# Minibinder substitutions against a nucleoside 2-deoxyribosyltransferase

A phenylalanine on a strand near the C-terminus is the landmark of this site on nucleoside 2-deoxyribosyltransferase from Prevotellaceae. Other aromatic side chains lie on nearby helices. Structures and outcomes here are all computed, so every judgement of binding rests on a predicted interface and has no measurement behind it.

Target sequence: MSKERRTKKVYIAGKIGEDILSDSTRKKFAEAEAWLKAKGYKVFNPTQSGLGIMAENYAKACGTNFYEEILLLDIMQLKRCDIICLLPDWHESPGALAEFFFAKAIDKKIKQITMFENKIVDWI

Starting minibinder, 80 residues: SLEELVKSLEEMKDPGLIQELIRRYEEETGEKIDAEEMQAAVSRLYPKGSEERRIIASMAVNYFSGKGLDKEAKIFVRDL

Predicted structure:
Amino acid sequence: MSKERRTKKVYIAGKIGEDILSDSTRKKFAEAEAWLKAKGYKVFNPTQSGLGIMAENYAKACGTNFYEEILLLDIMQLKRCDIICLLPDWHESPGALAEFFFAKAIDKKIKQITMFENKIVDWI
Amino acid sequence: SLEELVKSLEEMKDPGLIQELIRRYEEETGEKIDAEEMQAAVSRLYPKGSEERRIIASMAVNYFSGKGLDKEAKIFVRDL
């Protein structure tokens, strides 16, 4: 029996792109979120947060780069999670690579989703 | 050399780095990795049901599926 009964929170990392999200990207993150919630986890889904709007407003006001602002905000949320969950395409994204190495540097638990025939079959 | 790749994947214990290790292997050999030979190497190094074998199988399924190589990915599904 686990001595810790607190619901673990999972950060989903994967290929997003730094611009407006496509429907397919939103769908793959939503599918992972639903799968994790069905397993009893709380989830931070960076495609469903208000941080994109906040980062855009800050970047416009200060003349800074949107991508840099959203990445920093996302990393702050990753810090607050218990587990980083890697979608299979995460290696194709500089942002997800940054999140992975940040998680590794602070010794955060890392798990990766296994996809077969476009369905989530496991994570390890 | 495939056995060395498989050992490196297990030693890193980081499923997120398989793509880089396979990419380096293919660059060094000049050939695409062969899924049947890779699975055979995994089977020689790690017993059925071991956590090591399951981890490598997950990495392989994602790698091959991501390239549209579902037949190759399927070779590793039995070890998940």

At the start, the binder's Val61, Ala73, Lys74 and Val77, from its fourth and fifth helices, gather around that phenylalanine, Phe116. Binder Ser58 and Asn62 hydrogen-bond to the same stretch of target strand, while binder Asp14 forms a salt bridge with target Lys104. Each mutant is made from the running best and compared with it.

## 1. Methionine 59 to serine

Changing methionine 59 to serine gives a predicted gain. On the binder's fourth helix, the methionine has no stable contact with the target, and the serine only grazes target Gln112. New hydrogen bonds appear elsewhere, from binder Ser58 to Gln112 and from binder Gln19 to the backbone of target Pro88. Removing a long side chain may let the surfaces settle closer. This mutant becomes the running best.

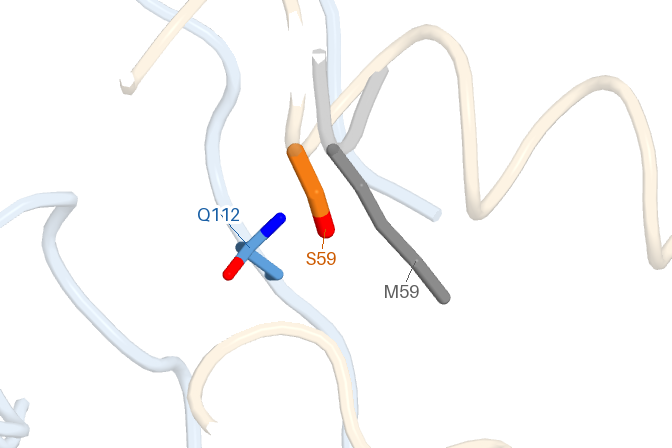
Methionine 59 (gray, old side chain) to serine (orange, new side chain), with target Gln112 in blue. The close-ups each come from a single predicted structure, whose polar contacts are dashed; the discussion ignores those that don't recur across predictions.

## 2. Glycine 16 to glutamate

Substituting glycine 16 to glutamate brings a large predicted loss. The glycine sits in a binder loop, brushing target Trp90, His91 and Gln112. With glutamate, the complex cannot be modelled confidently. A negative charge may be hard to accommodate beside this largely aromatic surface. Glycine stays.

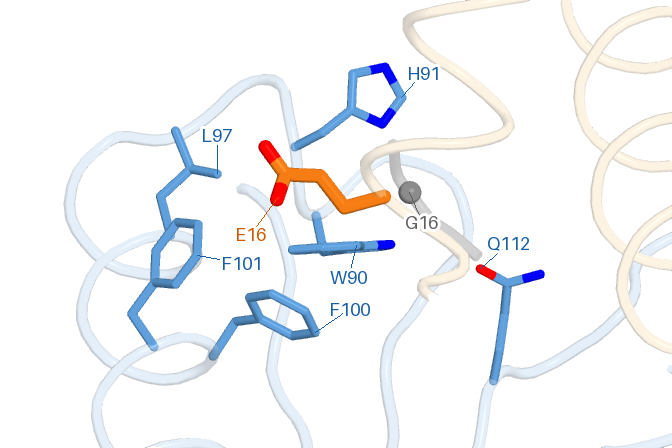
Glycine 16 to glutamate, near target Trp90, His91, Phe100 and Gln112.

## 3. Leucine 80 to glutamine

A large predicted loss follows from leucine 80 to glutamine. The binder's last residue rests against target Thr114 when it is leucine, but the mutant has no reliable placement. A polar amide is probably a poor replacement for this nonpolar cover over the strand, and leucine is retained.

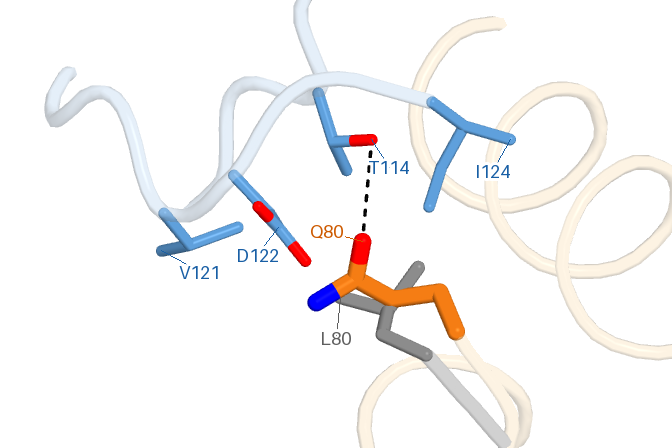
Leucine 80 to glutamine, with target Thr114, Val121, Asp122 and Ile124.

## 4. Serine 58 to threonine

Serine 58 to threonine is also a large predicted loss. From the fourth helix, the serine hydrogen-bonds to target Gln112 and Thr114. Threonine keeps a hydroxyl, yet no trustworthy binding arrangement emerges. Its extra methyl group may crowd the strand or turn the hydroxyl away from its partners, and the substitution is dropped.

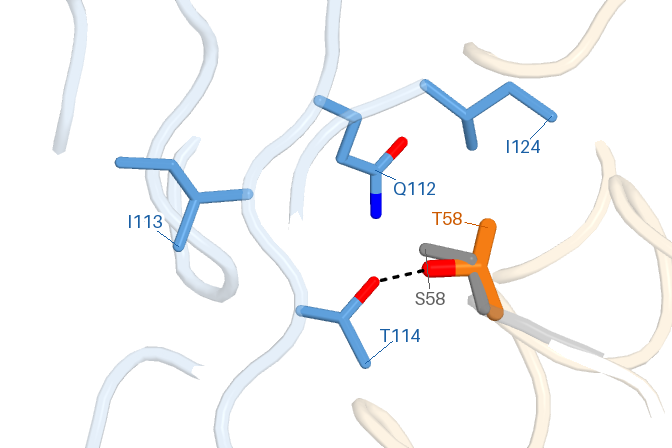
Serine 58 to threonine, beside target Gln112, Ile113 and Thr114.

## 5. Serine 58 to tyrosine

With serine 58 to tyrosine, the predicted loss is again large, and the binder's placement is uncertain. Tyrosine carries its hydroxyl at the far end of a bulky ring, poorly placed to reproduce the serine's bonds to target Gln112 and Thr114. Both replacements suggest a tight space suited to a very small polar residue. Serine remains.

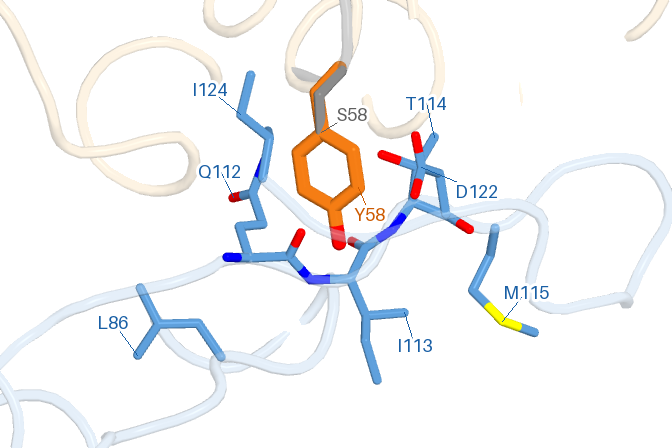
Serine 58 to tyrosine, laid onto the earlier design's pose, with target Gln112, Thr114 and Ile124.

## 6. Glutamate 20 to arginine

Glutamate 20 to arginine produces a large predicted gain. The glutamate, on the binder's second helix, hardly reaches target His91. Arginine lies against that histidine and hydrogen-bonds to its backbone. Its length and its ability to donate hydrogen bonds plausibly explain the advantage, which comes despite the loss of a salt bridge between binder Arg54 and target Asp122. Arg20 joins Ser59 in the running best.

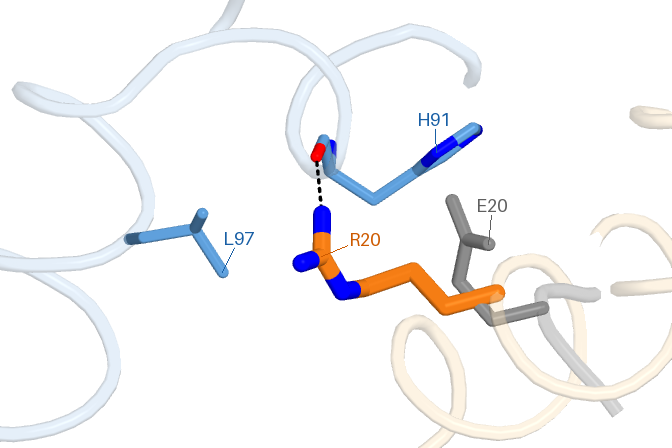
Glutamate 20 to arginine, with target His91 and Leu97.

## 7. Valine 61 to isoleucine

Valine 61 to isoleucine comes out as a predicted loss. Either side chain extends from the fourth helix to pack against target Thr114 and Phe116. The added carbon finds no new partner, and the contacts do not explain the decline. Valine is kept.

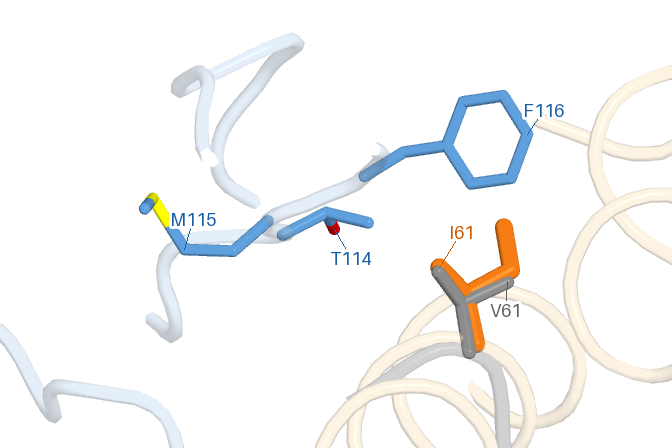
Valine 61 to isoleucine, against target Thr114, Met115 and Phe116.

## 8. Glycine 16 to glutamine

Glycine 16 to glutamine yields a predicted gain. Where glycine only skims the surface, glutamine packs against target Leu86 and Phe100. Neighbouring binder Leu17 now engages target Trp90, Phe100 and Phe101, although binder Pro15 leaves target Gln112. An uncharged side chain seems to help seat this loop on the aromatic patch, which would fit the contrast with the similarly sized glutamate. Gln16 is carried forward.

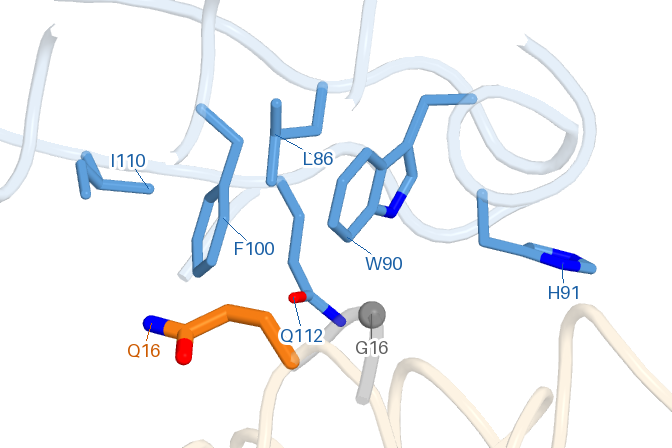
Glycine 16 to glutamine, among target Leu86, Trp90, Phe100 and Gln112.

## 9. Leucine 17 to lysine

Leucine 17 to lysine causes a large predicted loss. Of the loop leucine's partners, target Trp90, Phe100 and Phe101, lysine keeps only Phe101. Binder Asp14 and Gln16 also slip off Phe100, and Asp14 stops packing against target Lys104. A branched hydrocarbon suits these rings better than a charged chain, and it appears to anchor the surrounding loop. The running best keeps leucine.

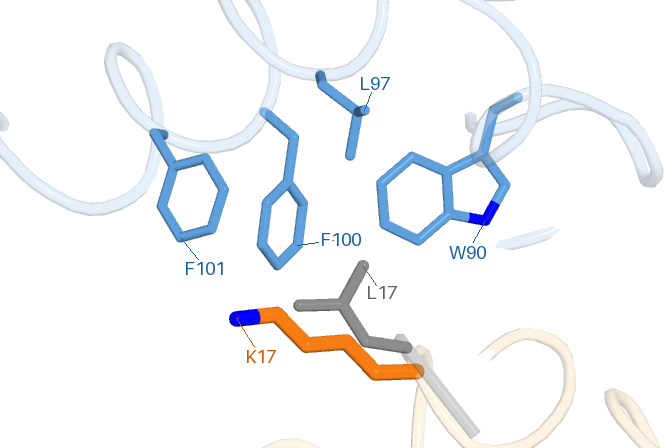
Leucine 17 to lysine, facing target Trp90, Leu97, Phe100 and Phe101.

## 10. Valine 61 to isoleucine

Tried again, now with Gln16 present, valine 61 to isoleucine leaves predicted binding about the same. Target Thr114 and Phe116 remain the partners of both side chains. The contacts do not show why the earlier loss disappears, but neither comparison favors isoleucine, so valine stays.

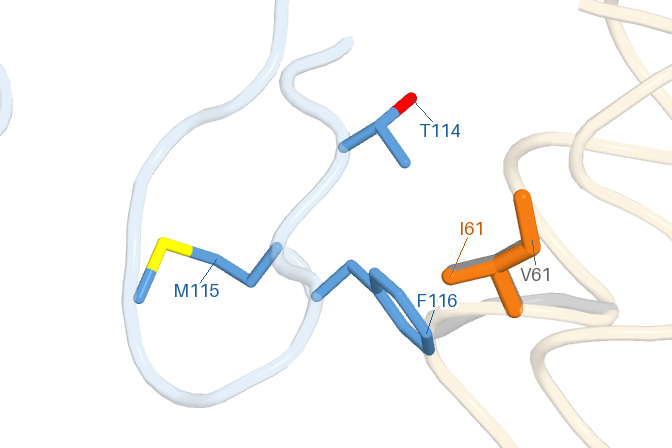
Valine 61 to isoleucine, with target Thr114, Met115 and Phe116.

## 11. Valine 77 to methionine

Valine 77 to methionine makes no appreciable predicted difference. On the fifth helix, methionine preserves the valine's contact with target Phe116 and reaches on to target Val121. Binder Asp70 also meets Phe116. The extra contacts bring no evident benefit, perhaps because valine already covers the ring adequately. The substitution is not adopted.

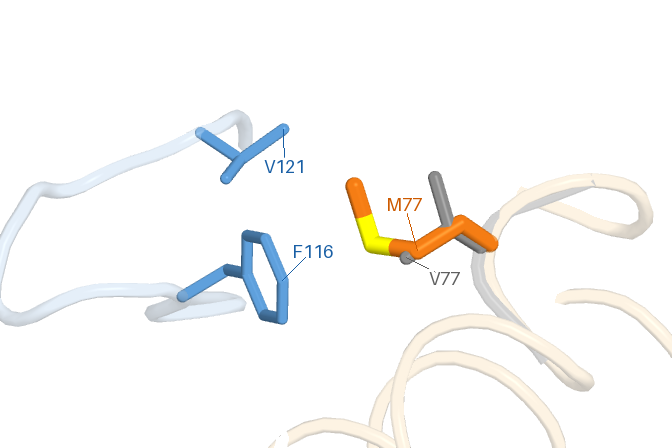
Valine 77 to methionine, with target Phe116 and Val121.

## 12. Glutamine 16 to phenylalanine

Predicted binding holds level after glutamine 16 to phenylalanine. The ring keeps the loop's contacts with target Leu86 and Phe100 and adds Ile110, Lys111 and Gln112. Meanwhile, binder Asp14 loses its packing on target Phe100 and Lys104, and binder Leu17 leaves target Trp90. The position evidently has room for a large neutral residue, but what it adds may be cancelled by what its neighbours give up. Glutamine is retained.

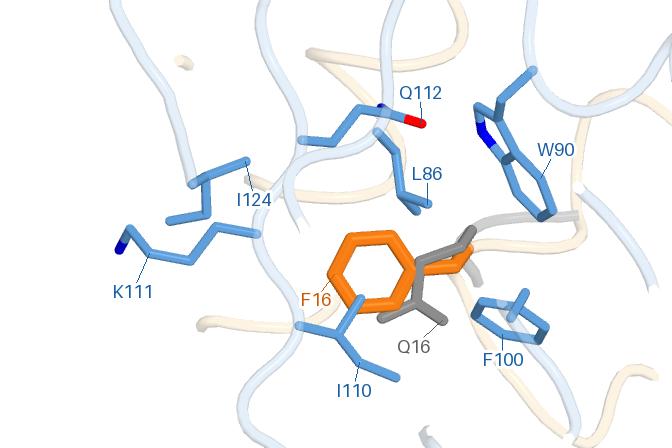
Glutamine 16 to phenylalanine, among target Leu86, Phe100, Ile110, Lys111 and Gln112.

## 13. Lysine 32 to arginine

Lysine 32 to arginine is essentially neutral in the prediction. Neither side chain makes lasting contact with the target from this binder loop. Little effect is expected from exchanging positive residues away from the interface, and lysine stays.

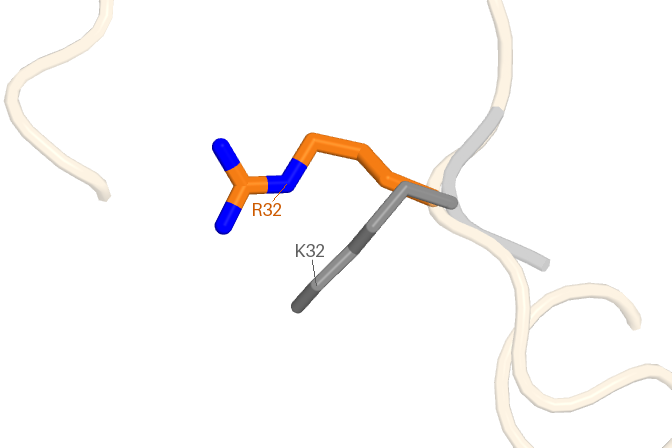
Lysine 32 to arginine, with no target residue near enough to draw.

## 14. Valine 61 to alanine

The result of valine 61 to alanine is a large predicted loss. Valine packs against target Thr114 and Phe116, whereas alanine merely grazes Thr114 and Met115. Binder Ser58 picks up target Ile124, but more distant contacts weaken: binder Asp14 no longer packs on Lys104, Leu17 leaves Phe101, and Arg23 loses its hydrogen bond to His91. Valine's bulk probably helps position the whole binder, with isoleucine showing no benefit from going larger. The running best is unchanged.

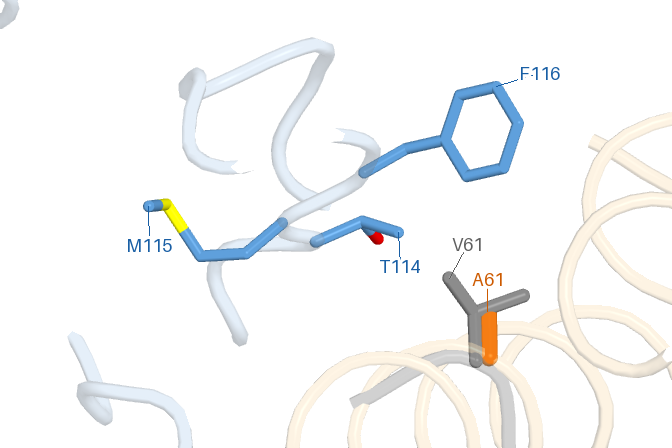
Valine 61 to alanine, beside target Thr114, Met115 and Phe116.

## 15. Glutamine 16 to glutamate

Glutamine 16 to glutamate leads to a large predicted loss. Glutamate still packs against target Leu86 and Phe100 and even forms a salt bridge with target Lys104, while binder Asp14 loses its packing on that lysine. Since the shape changes so little, charge is the likely cause. The salt bridge may not repay the cost of placing a carboxylate against nonpolar residues and close to Asp14. This agrees with the earlier glutamate mutant, and glutamine remains.

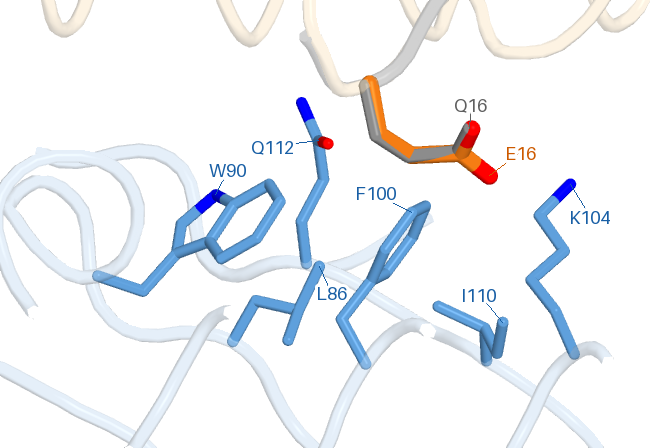
Glutamine 16 to glutamate, with target Leu86, Phe100 and Lys104.

## 16. Valine 77 to leucine

For valine 77 to leucine, there is little predicted change. Leucine contacts target Phe116 as valine does, and binder Asp70 again meets the ring. Together with methionine, this suggests that the position accepts nonpolar side chains of several shapes. Valine is kept.

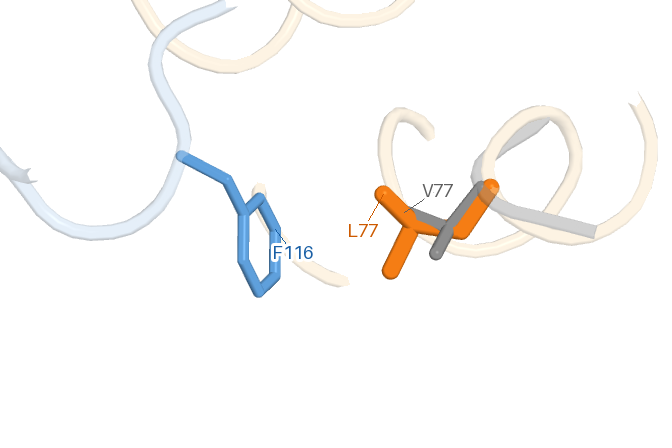
Valine 77 to leucine, against target Phe116.

## The final design

The overall best is the mutant from step 8, which combines methionine 59 to serine, glutamate 20 to arginine and glycine 16 to glutamine. It shows a large predicted gain over the start, and its interface is modelled with confidence.

Final sequence: SLEELVKSLEEMKDPQLIQRLIRRYEEETGEKIDAEEMQAAVSRLYPKGSEERRIIASSAVNYFSGKGLDKEAKIFVRDL

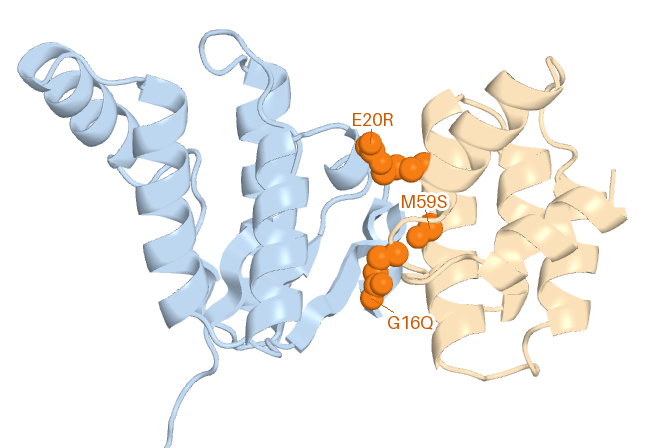
The whole final complex, with the target pale blue, the binder pale orange and the side chains that differ from the start as orange spheres.

## What this target wants

Along the target strand from Gln112 to Phe116, the predictions favor small polar residues flanked by nonpolar ones. Binder Ser58 hydrogen-bonds to Gln112 and Thr114, Ser59 now also bonds to Gln112, and Asn62, which was never varied, bonds to the strand backbone. Valine at binder position 61 and leucine at 80 cover Thr114, with the valine also meeting Phe116. Position 77 serves that ring about equally with valine, leucine or methionine.

On the target's aromatic patch of Trp90, Phe100 and Phe101, the models favor leucine at binder position 17 and an uncharged side chain at 16, either glutamine or phenylalanine, next to Asp14 and its salt bridge with target Lys104. They also favor arginine at 20, which in the final complex rests on target Leu97 while binder Gln19 and Arg23 hydrogen-bond to target His91.

The predictions argue against a negative charge at binder position 16, lysine at 17, enlarging Ser58, shrinking Val61 and a polar replacement for Leu80. An added contact, even a salt bridge, is no assurance of a predicted gain here, especially when neighbouring residues lose their own.